Biochemist: The target is a bacterial SUF system NifU family Fe-S cluster assembly protein: MYKEEILEHFKNPRNKGVIEKPSVRVSVKNALCGDAITLTLAIRGDKIEDIKFSGIGCALVTASASLLTEHLKGKSVKILNDINDTFVLKLLGGEITPARIGCALLPLKALKQIKK

The starting antibody Fv, numbered sequentially along each chain, is: VH: EVQLQESGPSLVKPSQTLSLTCSVTGDSLEFSFWSWIRKFPGNKLEYMGYIFSAGDTLYHPSLKSRISITRDTSKNQYYLQLNSVTTEDTATYYCARDVQDYWGQGTSVTVSS VL: DIVLTQSPATLSVTPGDSVSLSCRASQSVAAYLHWYQQKSHESPRLLIKYAIMLDSGIPSRFSGSGSGTDFTLSINSVETEDFGMYFCQQWNFTTGTFGGGTKLEIK

Backbone model:
Amino acid sequence: MYKEEILEHFKNPRNKGVIEKPSVRVSVKNALCGDAITLTLAIRGDKIEDIKFSGIGCALVTASASLLTEHLKGKSVKILNDINDTFVLKLLGGEITPARIGCALLPLKALKQIKK
Amino acid sequence: EVQLQESGPSLVKPSQTLSLTCSVTGDSLEFSFWSWIRKFPGNKLEYMGYIFSAGDTLYHPSLKSRISITRDTSKNQYYLQLNSVTTEDTATYYCARDVQDYWGQGTSVTVSS
Amino acid sequence: DIVLTQSPATLSVTPGDSVSLSCRASQSVAAYLHWYQQKSHESPRLLIKYAIMLDSGIPSRFSGSGSGTDFTLSINSVETEDFGMYFCQQWNFTTGTFGGGTKLEIK
Repeated sequence: MYKEEILEHFKNPRNKGVIEKPSVRVSVKNALCGDAITLTLAIRGDKIEDIKFSGIGCALVTASASLLTEHLKGKSVKILNDINDTFVLKLLGGEITPARIGCALLPLKALKQIKK
Repeated sequence: EVQLQESGPSLVKPSQTLSLTCSVTGDSLEFSFWSWIRKFPGNKLEYMGYIFSAGDTLYHPSLKSRISITRDTSKNQYYLQLNSVTTEDTATYYCARDVQDYWGQGTSVTVSS
Repeated sequence: DIVLTQSPATLSVTPGDSVSLSCRASQSVAAYLHWYQQKSHESPRLLIKYAIMLDSGIPSRFSGSGSGTDFTLSINSVETEDFGMYFCQQWNFTTGTFGGGTKLEIK
């Protein structure tokens, strides 16, 4: 059973959508389950002014993307160096099976493709 | 590259306070779990606790009355303080990050009169 | 408290053998089971995180499997550098527990 916060972010995802003229656009796919996510970011100076996600994914991908994008919005781009799997899994919480860890980390995988 | 290094005394007398420092390079203390773990004679490992974002701490229940983990972000160091030690606290002490992907080299501490 | 029981306590093998090391948890730990190697006079080294994820730089002959209460670390074709202690750990952002270890030694 997913933590109540995960279910809330799945049902009411924050930052869902696409930034039309983004500074950065990245996409990743989980070949095992077919989930895919695209992140678009609007970066001004060293700040992430806006970030949005879109794609096809299960509840866990959606909740992960919602939580992570909300955390990053308004932060310095330097935060991208500090975000790792432990941080994302802490944000999600709850009982995640080994088979679902890849889904939970899919938005992070997209973020890690952003070149500096 | 992230590196952790323990420092402190190798010998402490019973009833005294054990104080150790972990010096961190290559990472900020603000976003990861910064742990202390010890290995007793006989290869038994014990997770002692961590300090996390905003200074939040969590301690093993058996140590909660005697342990303190603190940090100094300006020096990029975090600390272990273990009060009222006994010979049973003799161990190698490690600092470590997160789901312990980085470990210090360890520092051997003997508690003896 | 969660108890992790590792078996066998000692495993004697010849280089080139394939082996499996067991870790059993007293209650479900979901995916939050991690595997470490520790050689004499060295710090522990993370091999597998979250039951199945190989850590960066770890040879592909290592793999993890299992979920909930029963977990396995597999080494396909043991090399001489693989001899040492292996520990499992449950850790999910609270206090963690280590197993008692399995010693992998040359036959």

Structural biologist: All structures and effects here are model predictions, untested by experiment.

Biochemist: In the first round, heavy Phe31, against target Ile79 and Asp82, becomes tryptophan, and light Lys49, salt-bridged to target Asp85, becomes glutamine. Would that help or hurt the interaction?

Structural biologist: Hurt, badly, in the prediction. No reliable binding arrangement emerges, so the starting design remains our template. The larger ring may crowd its site, and glutamine cannot preserve the charge pair; either could be responsible.

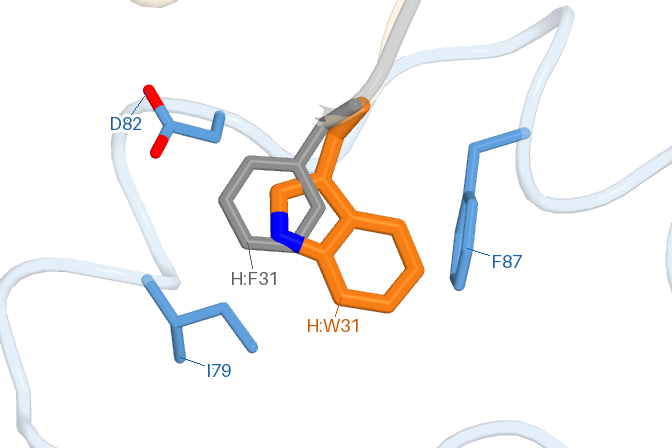
Heavy Phe31Trp is shown with target Ile79, Asp82 and Phe87 (old side chain gray, new orange, target blue). Here and below, any dashes link polar atoms that lie close in one sampled model; the text follows the consensus of the predictions, so the two can differ.

Biochemist: Heavy Glu30 has no steady contact, while heavy Phe31 meets target Ile79 and Asp82. Would you expect heavy Glu30Ser/Phe31Tyr to loosen the hold?

Structural biologist: No, the predicted hold tightens, and this becomes the template. Heavy Tyr31 keeps those contacts, adds target Phe87 and His71, and hydrogen-bonds to the latter. Heavy Ser30 just grazes target Asp82. Heavy Ser32 and Asp98 gain hydrogen bonds to target Asn84 and Thr86 respectively, while light Tyr32 and Tyr50 lose theirs. The added ring hydroxyl and less negative charge near target Asp82 may both contribute.

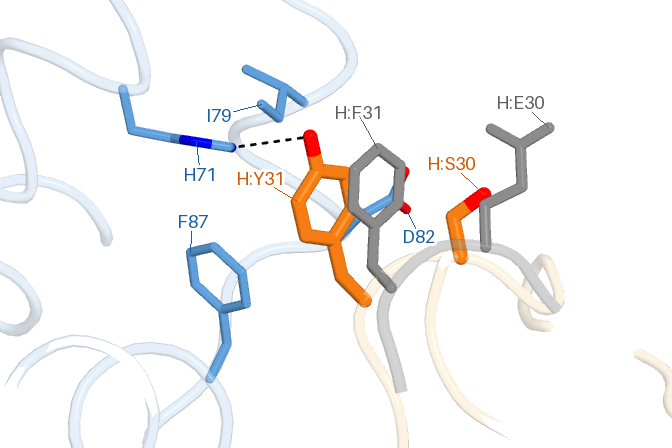
Heavy Glu30Ser/Phe31Tyr is shown with target His71, Ile79, Asp82 and Phe87.

Biochemist: Heavy Tyr31Lys/Asp98His replaces that ring and the CDR-H3 aspartate bonded to target Asn84 and Thr86. Any binding penalty?

Structural biologist: Yes, a large predicted penalty, with no dependable placement on the target. Lysine probably cannot reproduce the ring's packing, and histidine may fit the polar site poorly.

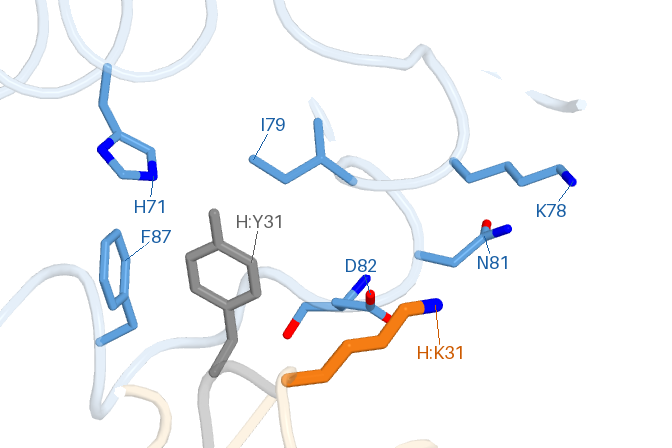
Heavy Tyr31Lys is overlaid on the template's pose beside target His71, Ile79, Asp82 and Phe87.

Biochemist: Light Ala31 shares a backbone hydrogen bond with target Ile96. Light Tyr50 touches target Asp85, Leu89 and Ile101, and light Phe93 touches target Thr86, Leu89 and Lys90. Does light Ala31Pro/Tyr50Leu/Phe93Leu help or hurt?

Structural biologist: It hurts greatly in the model, leaving the complex uncertain. Proline lacks an amide hydrogen and may disrupt the backbone pairing, while the leucines offer less surface around target Leu89.

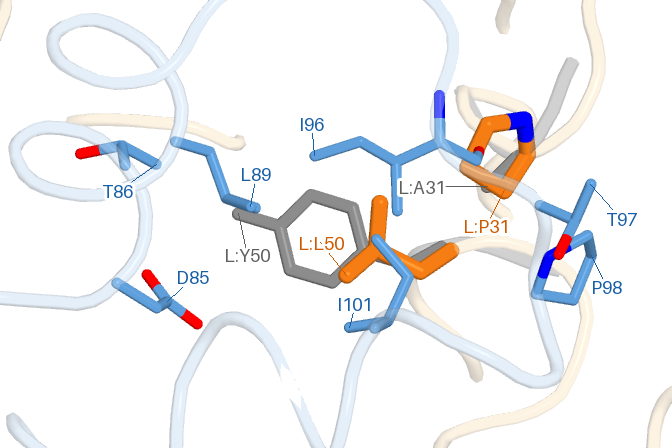
Light Ala31Pro/Tyr50Leu is overlaid on the template's pose beside target Asp85, Leu89, Ile96 and Ile101.

Biochemist: Heavy Phe52 rests against target Lys90, heavy Asp56 has no steady partner, and light Ala31 also touches target Thr97, Pro98 and Ile101. Assume heavy Phe52Tyr/Asp56Glu and light Ala31Gly are introduced. Is binding predicted to drop?

Structural biologist: No, it's predicted to rise, and all three enter the template. Heavy Tyr52 still meets target Lys90, and heavy Glu56 remains unengaged. Light Gly31 keeps the backbone bond but loses alanine's packing, and heavy Tyr31 stops packing against target His71. These contacts don't explain the gain.

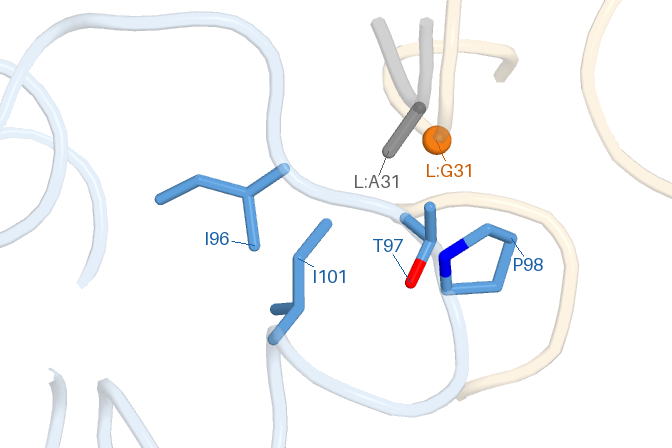
Light Ala31Gly is shown with target Ile96, Thr97, Pro98 and Ile101.

Biochemist: Heavy Phe33 lies against target Thr86 and Lys90. Light Tyr50 now hydrogen-bonds to target Asp85, besides its packing. Would heavy Phe33Trp with light Tyr50Arg help or hurt?

Structural biologist: Hurt, severely, by prediction, with no convincing docking. Arginine might seem suited to target Asp85, but probably covers the neighboring hydrophobic residues less well. Tryptophan may also be too bulky.

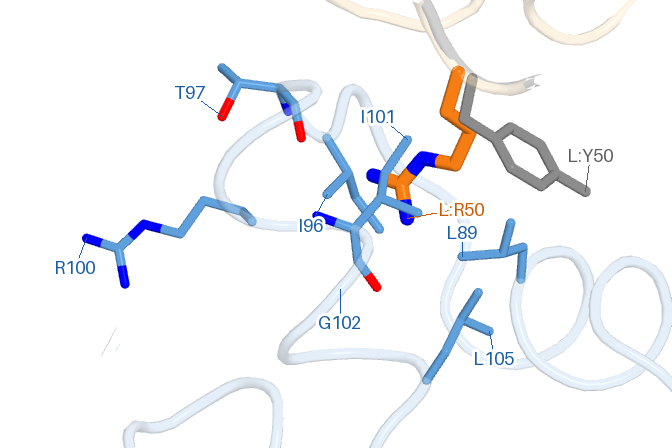
Light Tyr50Arg is overlaid on the template's pose beside target Leu89, Arg100 and Ile101.

Biochemist: Light Ala30 touches target Glu95, next to light Gly31's backbone bond. Would you expect light Ala30Val/Gly31Arg, plus heavy Phe33Tyr at target Thr86 and Lys90, to loosen the hold?

Structural biologist: Yes, the modelled hold loosens sharply, and the new contacts are uncertain. Larger side chains may obstruct the close backbone approach, or the added hydroxyl may lack room.

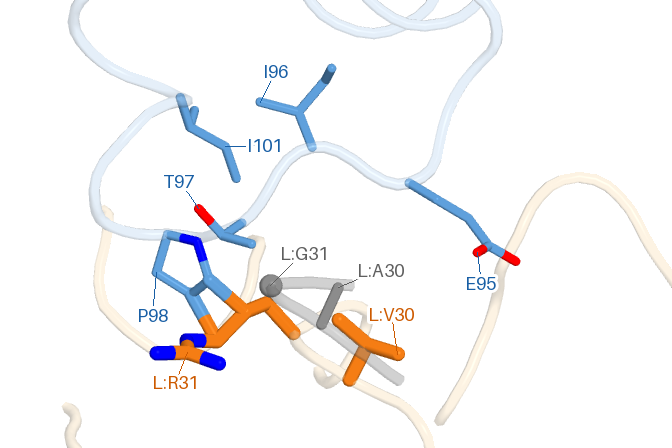
Light Ala30Val/Gly31Arg is shown with target Glu95, Ile96, Pro98 and Ile101.

Biochemist: Heavy Phe33Asn/Glu56Arg changes that same ring on target Thr86 and Lys90, plus a glutamate without steady contacts. Any binding penalty?

Structural biologist: Yes, a steep computed penalty, and no trustworthy arrangement. Losing the ring's nonpolar surface is the simplest explanation, though the charge reversal could contribute.

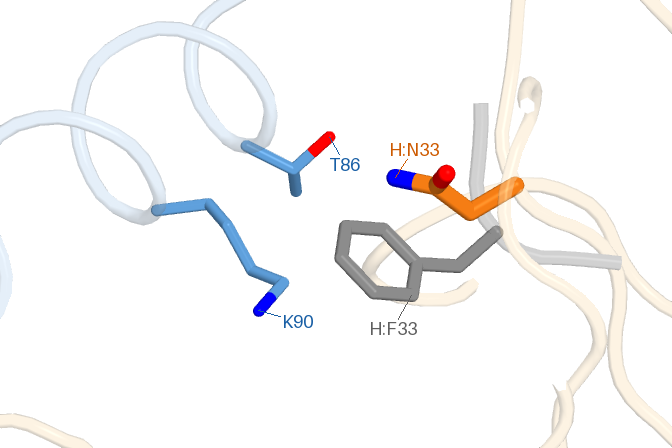
Heavy Phe33Asn is overlaid on the template's pose beside target Thr86 and Lys90.

Biochemist: Heavy Asp27 sits near the like-charged target Asp82, and light Ala51 touches target Pro98. Does heavy Asp27Asn with light Ala51Val help or hurt?

Structural biologist: Neither; predicted binding is about level, so the template stays. Heavy Asn27 and Ser28 now hydrogen-bond to target Asp82, and heavy Tyr31 gains packing. Light Val51 still touches target Pro98, but light Ser67 no longer does. Gains and losses may cancel, or exposed hydrogen bonds may be worth little against water.

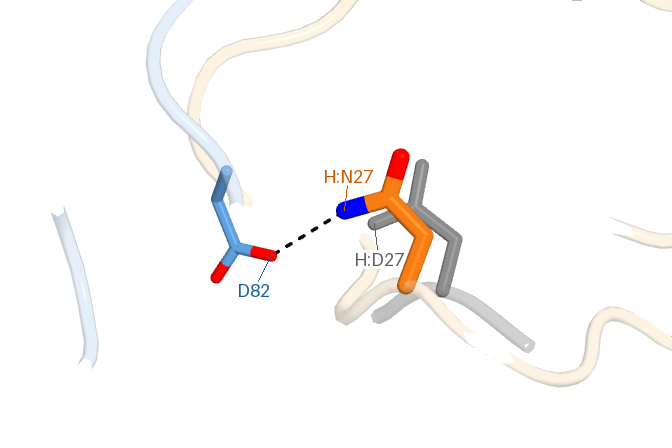
Heavy Asp27Asn is shown with target Asp82.

Biochemist: Heavy Ser32 hydrogen-bonds to target Asn84, and heavy Asp98 to target Asn84 and Thr86. Assume heavy Ser32Lys/Asp98Asn is introduced. Is binding predicted to drop?

Structural biologist: No, it's predicted to rise, and both join the template. Heavy Lys32 forms a salt bridge with target Asp82, while heavy Asn98 keeps the bond to target Thr86. Both release target Asn84, which heavy Tyr31's backbone picks up. A more positive binder surface plausibly suits this acidic stretch, though neither substitution is isolated.

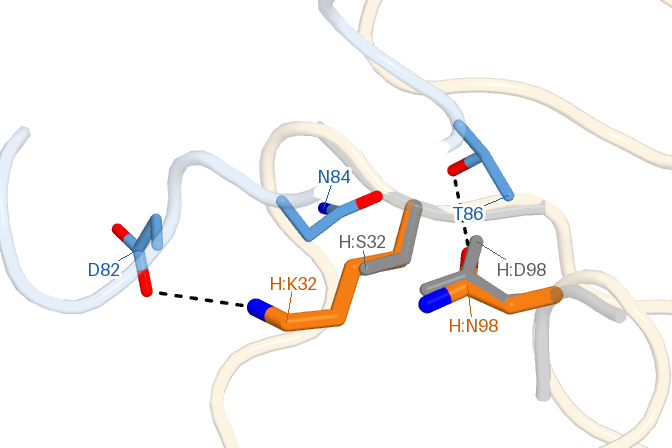
Heavy Ser32Lys/Asp98Asn is shown with target Asp82, Asn84 and Thr86.

Biochemist: This round pairs heavy Phe33His, at target Thr86 and Lys90, with light Ala30Tyr, at target Glu95. Would it help or hurt?

Structural biologist: Hurt, considerably, in the model, which cannot place the antibody reliably. Histidine may be too polar to replace phenylalanine, and tyrosine may crowd the target loop.

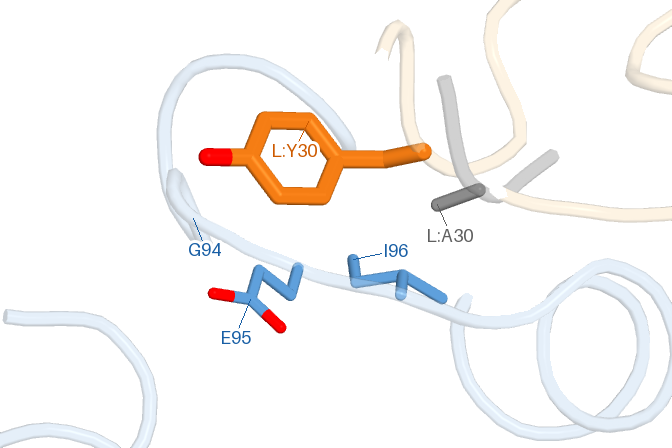
Light Ala30Tyr is shown with target Gly94, Glu95 and Ile96.

Biochemist: Light Tyr50 and Phe93 both touch target Leu89, and the tyrosine bonds to target Asp85. Would you expect light Tyr50Asn/Phe93Leu to loosen the hold?

Structural biologist: Yes, the predicted hold is far weaker, with no clear binding mode. Shorter side chains probably leave the target helix poorly covered. Losing both rings appears costly even without the earlier proline.

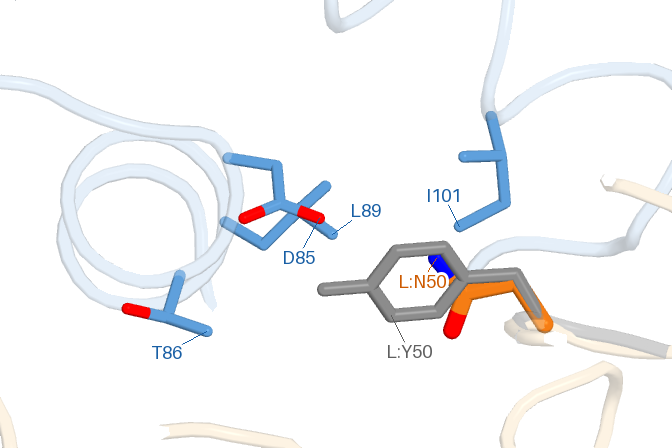
Light Tyr50Asn is overlaid on the template's pose beside target Asp85, Thr86, Leu89 and Ile101.

Biochemist: Heavy Tyr31 rests on target Ile79, Asp82 and Phe87, heavy Tyr52 meets target Lys90, and light Gly31 pairs with target Ile96. Any penalty from heavy Tyr31Glu/Tyr52Phe with light Gly31Asn?

Structural biologist: Yes, a large predicted one, despite a defined interface. Heavy Glu31 hydrogen-bonds to target His71 but leaves Ile79, and heavy Phe52 adds target Phe87. Light Asn31 bonds to target Ile96 through its side chain instead of its backbone. Heavy Asn98 and light Tyr50 lose their hydrogen bonds. Those losses, and an acid beside target Asp82, may outweigh the new contacts.

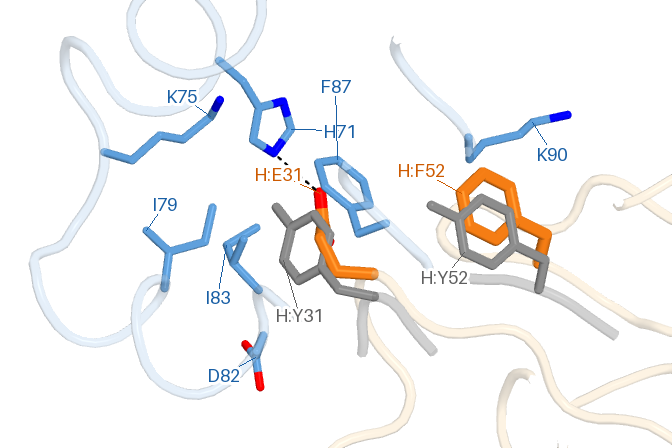
Heavy Tyr31Glu/Tyr52Phe is shown with target His71, Ile79, Asp82, Phe87 and Lys90.

Biochemist: Take those same heavy tyrosines, plus the light ring on target Thr86, Leu89 and Lys90. Does heavy Tyr31Asp/Tyr52Ser with light Phe93Met help or hurt?

Structural biologist: It hurts predicted binding greatly, and no credible complex emerges. Removing these rings probably sacrifices packing, while aspartate may repel target Asp82.

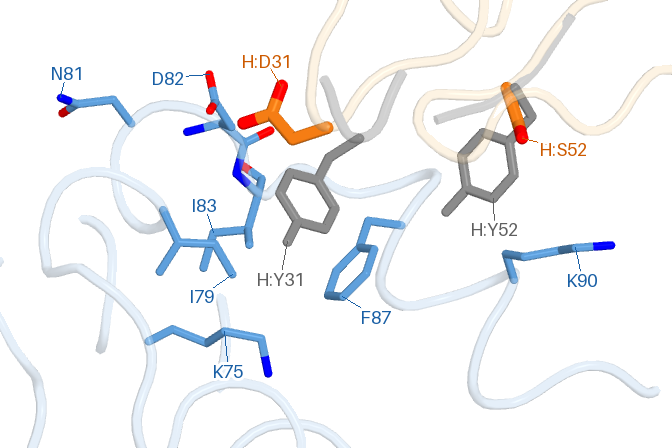
Heavy Tyr31Asp/Tyr52Ser is overlaid on the template's pose beside target Ile79, Asp82, Phe87 and Lys90.

Biochemist: Assume heavy Tyr52His and light Gly31Lys are introduced, at the contacts with target Lys90 and Ile96 respectively. Is binding predicted to drop?

Structural biologist: Yes, it's predicted to drop steeply, with the geometry unresolved. Histidine may cover target Lys90 less well, and a long side chain may hinder the backbone pairing.

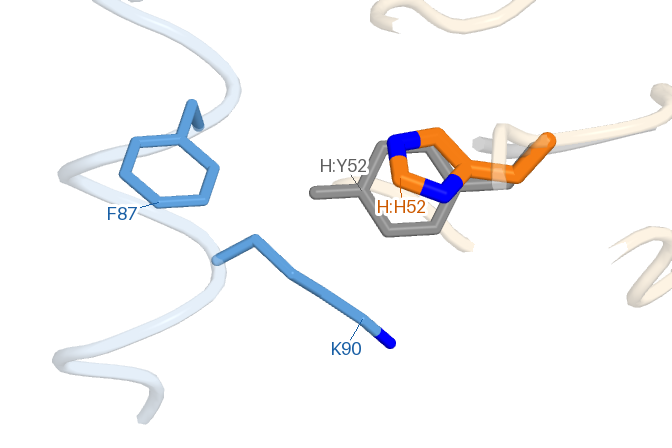
Heavy Tyr52His is overlaid on the template's pose beside target Phe87 and Lys90.

Biochemist: Which design comes out best?

Structural biologist: The template carrying heavy Glu30Ser/Phe31Tyr/Ser32Lys/Phe52Tyr/Asp56Glu/Asp98Asn and light Ala31Gly. Its interface is confidently modelled, and its predicted binding is far better than the start's: VH: EVQLQESGPSLVKPSQTLSLTCSVTGDSLSYKFWSWIRKFPGNKLEYMGYIYSAGETLYHPSLKSRISITRDTSKNQYYLQLNSVTTEDTATYYCARNVQDYWGQGTSVTVSS VL: DIVLTQSPATLSVTPGDSVSLSCRASQSVAGYLHWYQQKSHESPRLLIKYAIMLDSGIPSRFSGSGSGTDFTLSINSVETEDFGMYFCQQWNFTTGTFGGGTKLEIK

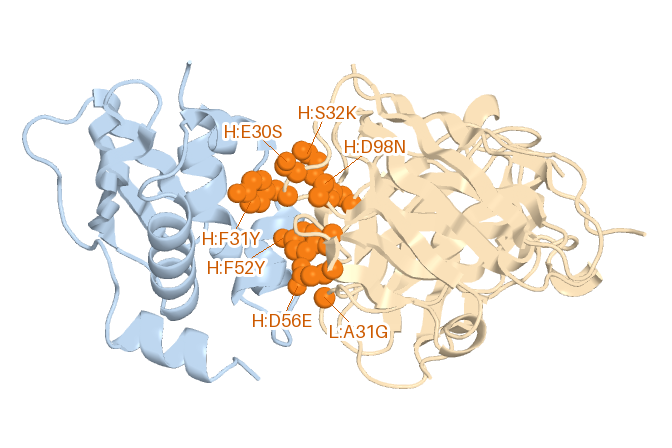
The final complex shows the target in pale blue, the binder in pale orange and the substituted side chains as orange spheres.

Biochemist: What does this target want from a binder?

Structural biologist: The predictions favor aromatic rings along its helical surface: heavy Tyr31 on target Ile79 and Phe87, heavy Phe33 and Tyr52 around target Lys90, and light Tyr50 and Phe93 around target Leu89. They favor heavy Lys32 and light Lys49 opposite target Asp82 and Asp85, and a compact hydrogen-bonding residue, heavy Asn98, at target Thr86. Light positions 30 and 31 fare best small, probably allowing the backbone bond to target Ile96.

They disfavor charge at heavy 31, replacing heavy Phe33, stripping the light-chain rings, and bulk or proline beside the target loop. Because the substitutions come in groups, each single-position preference remains an inference.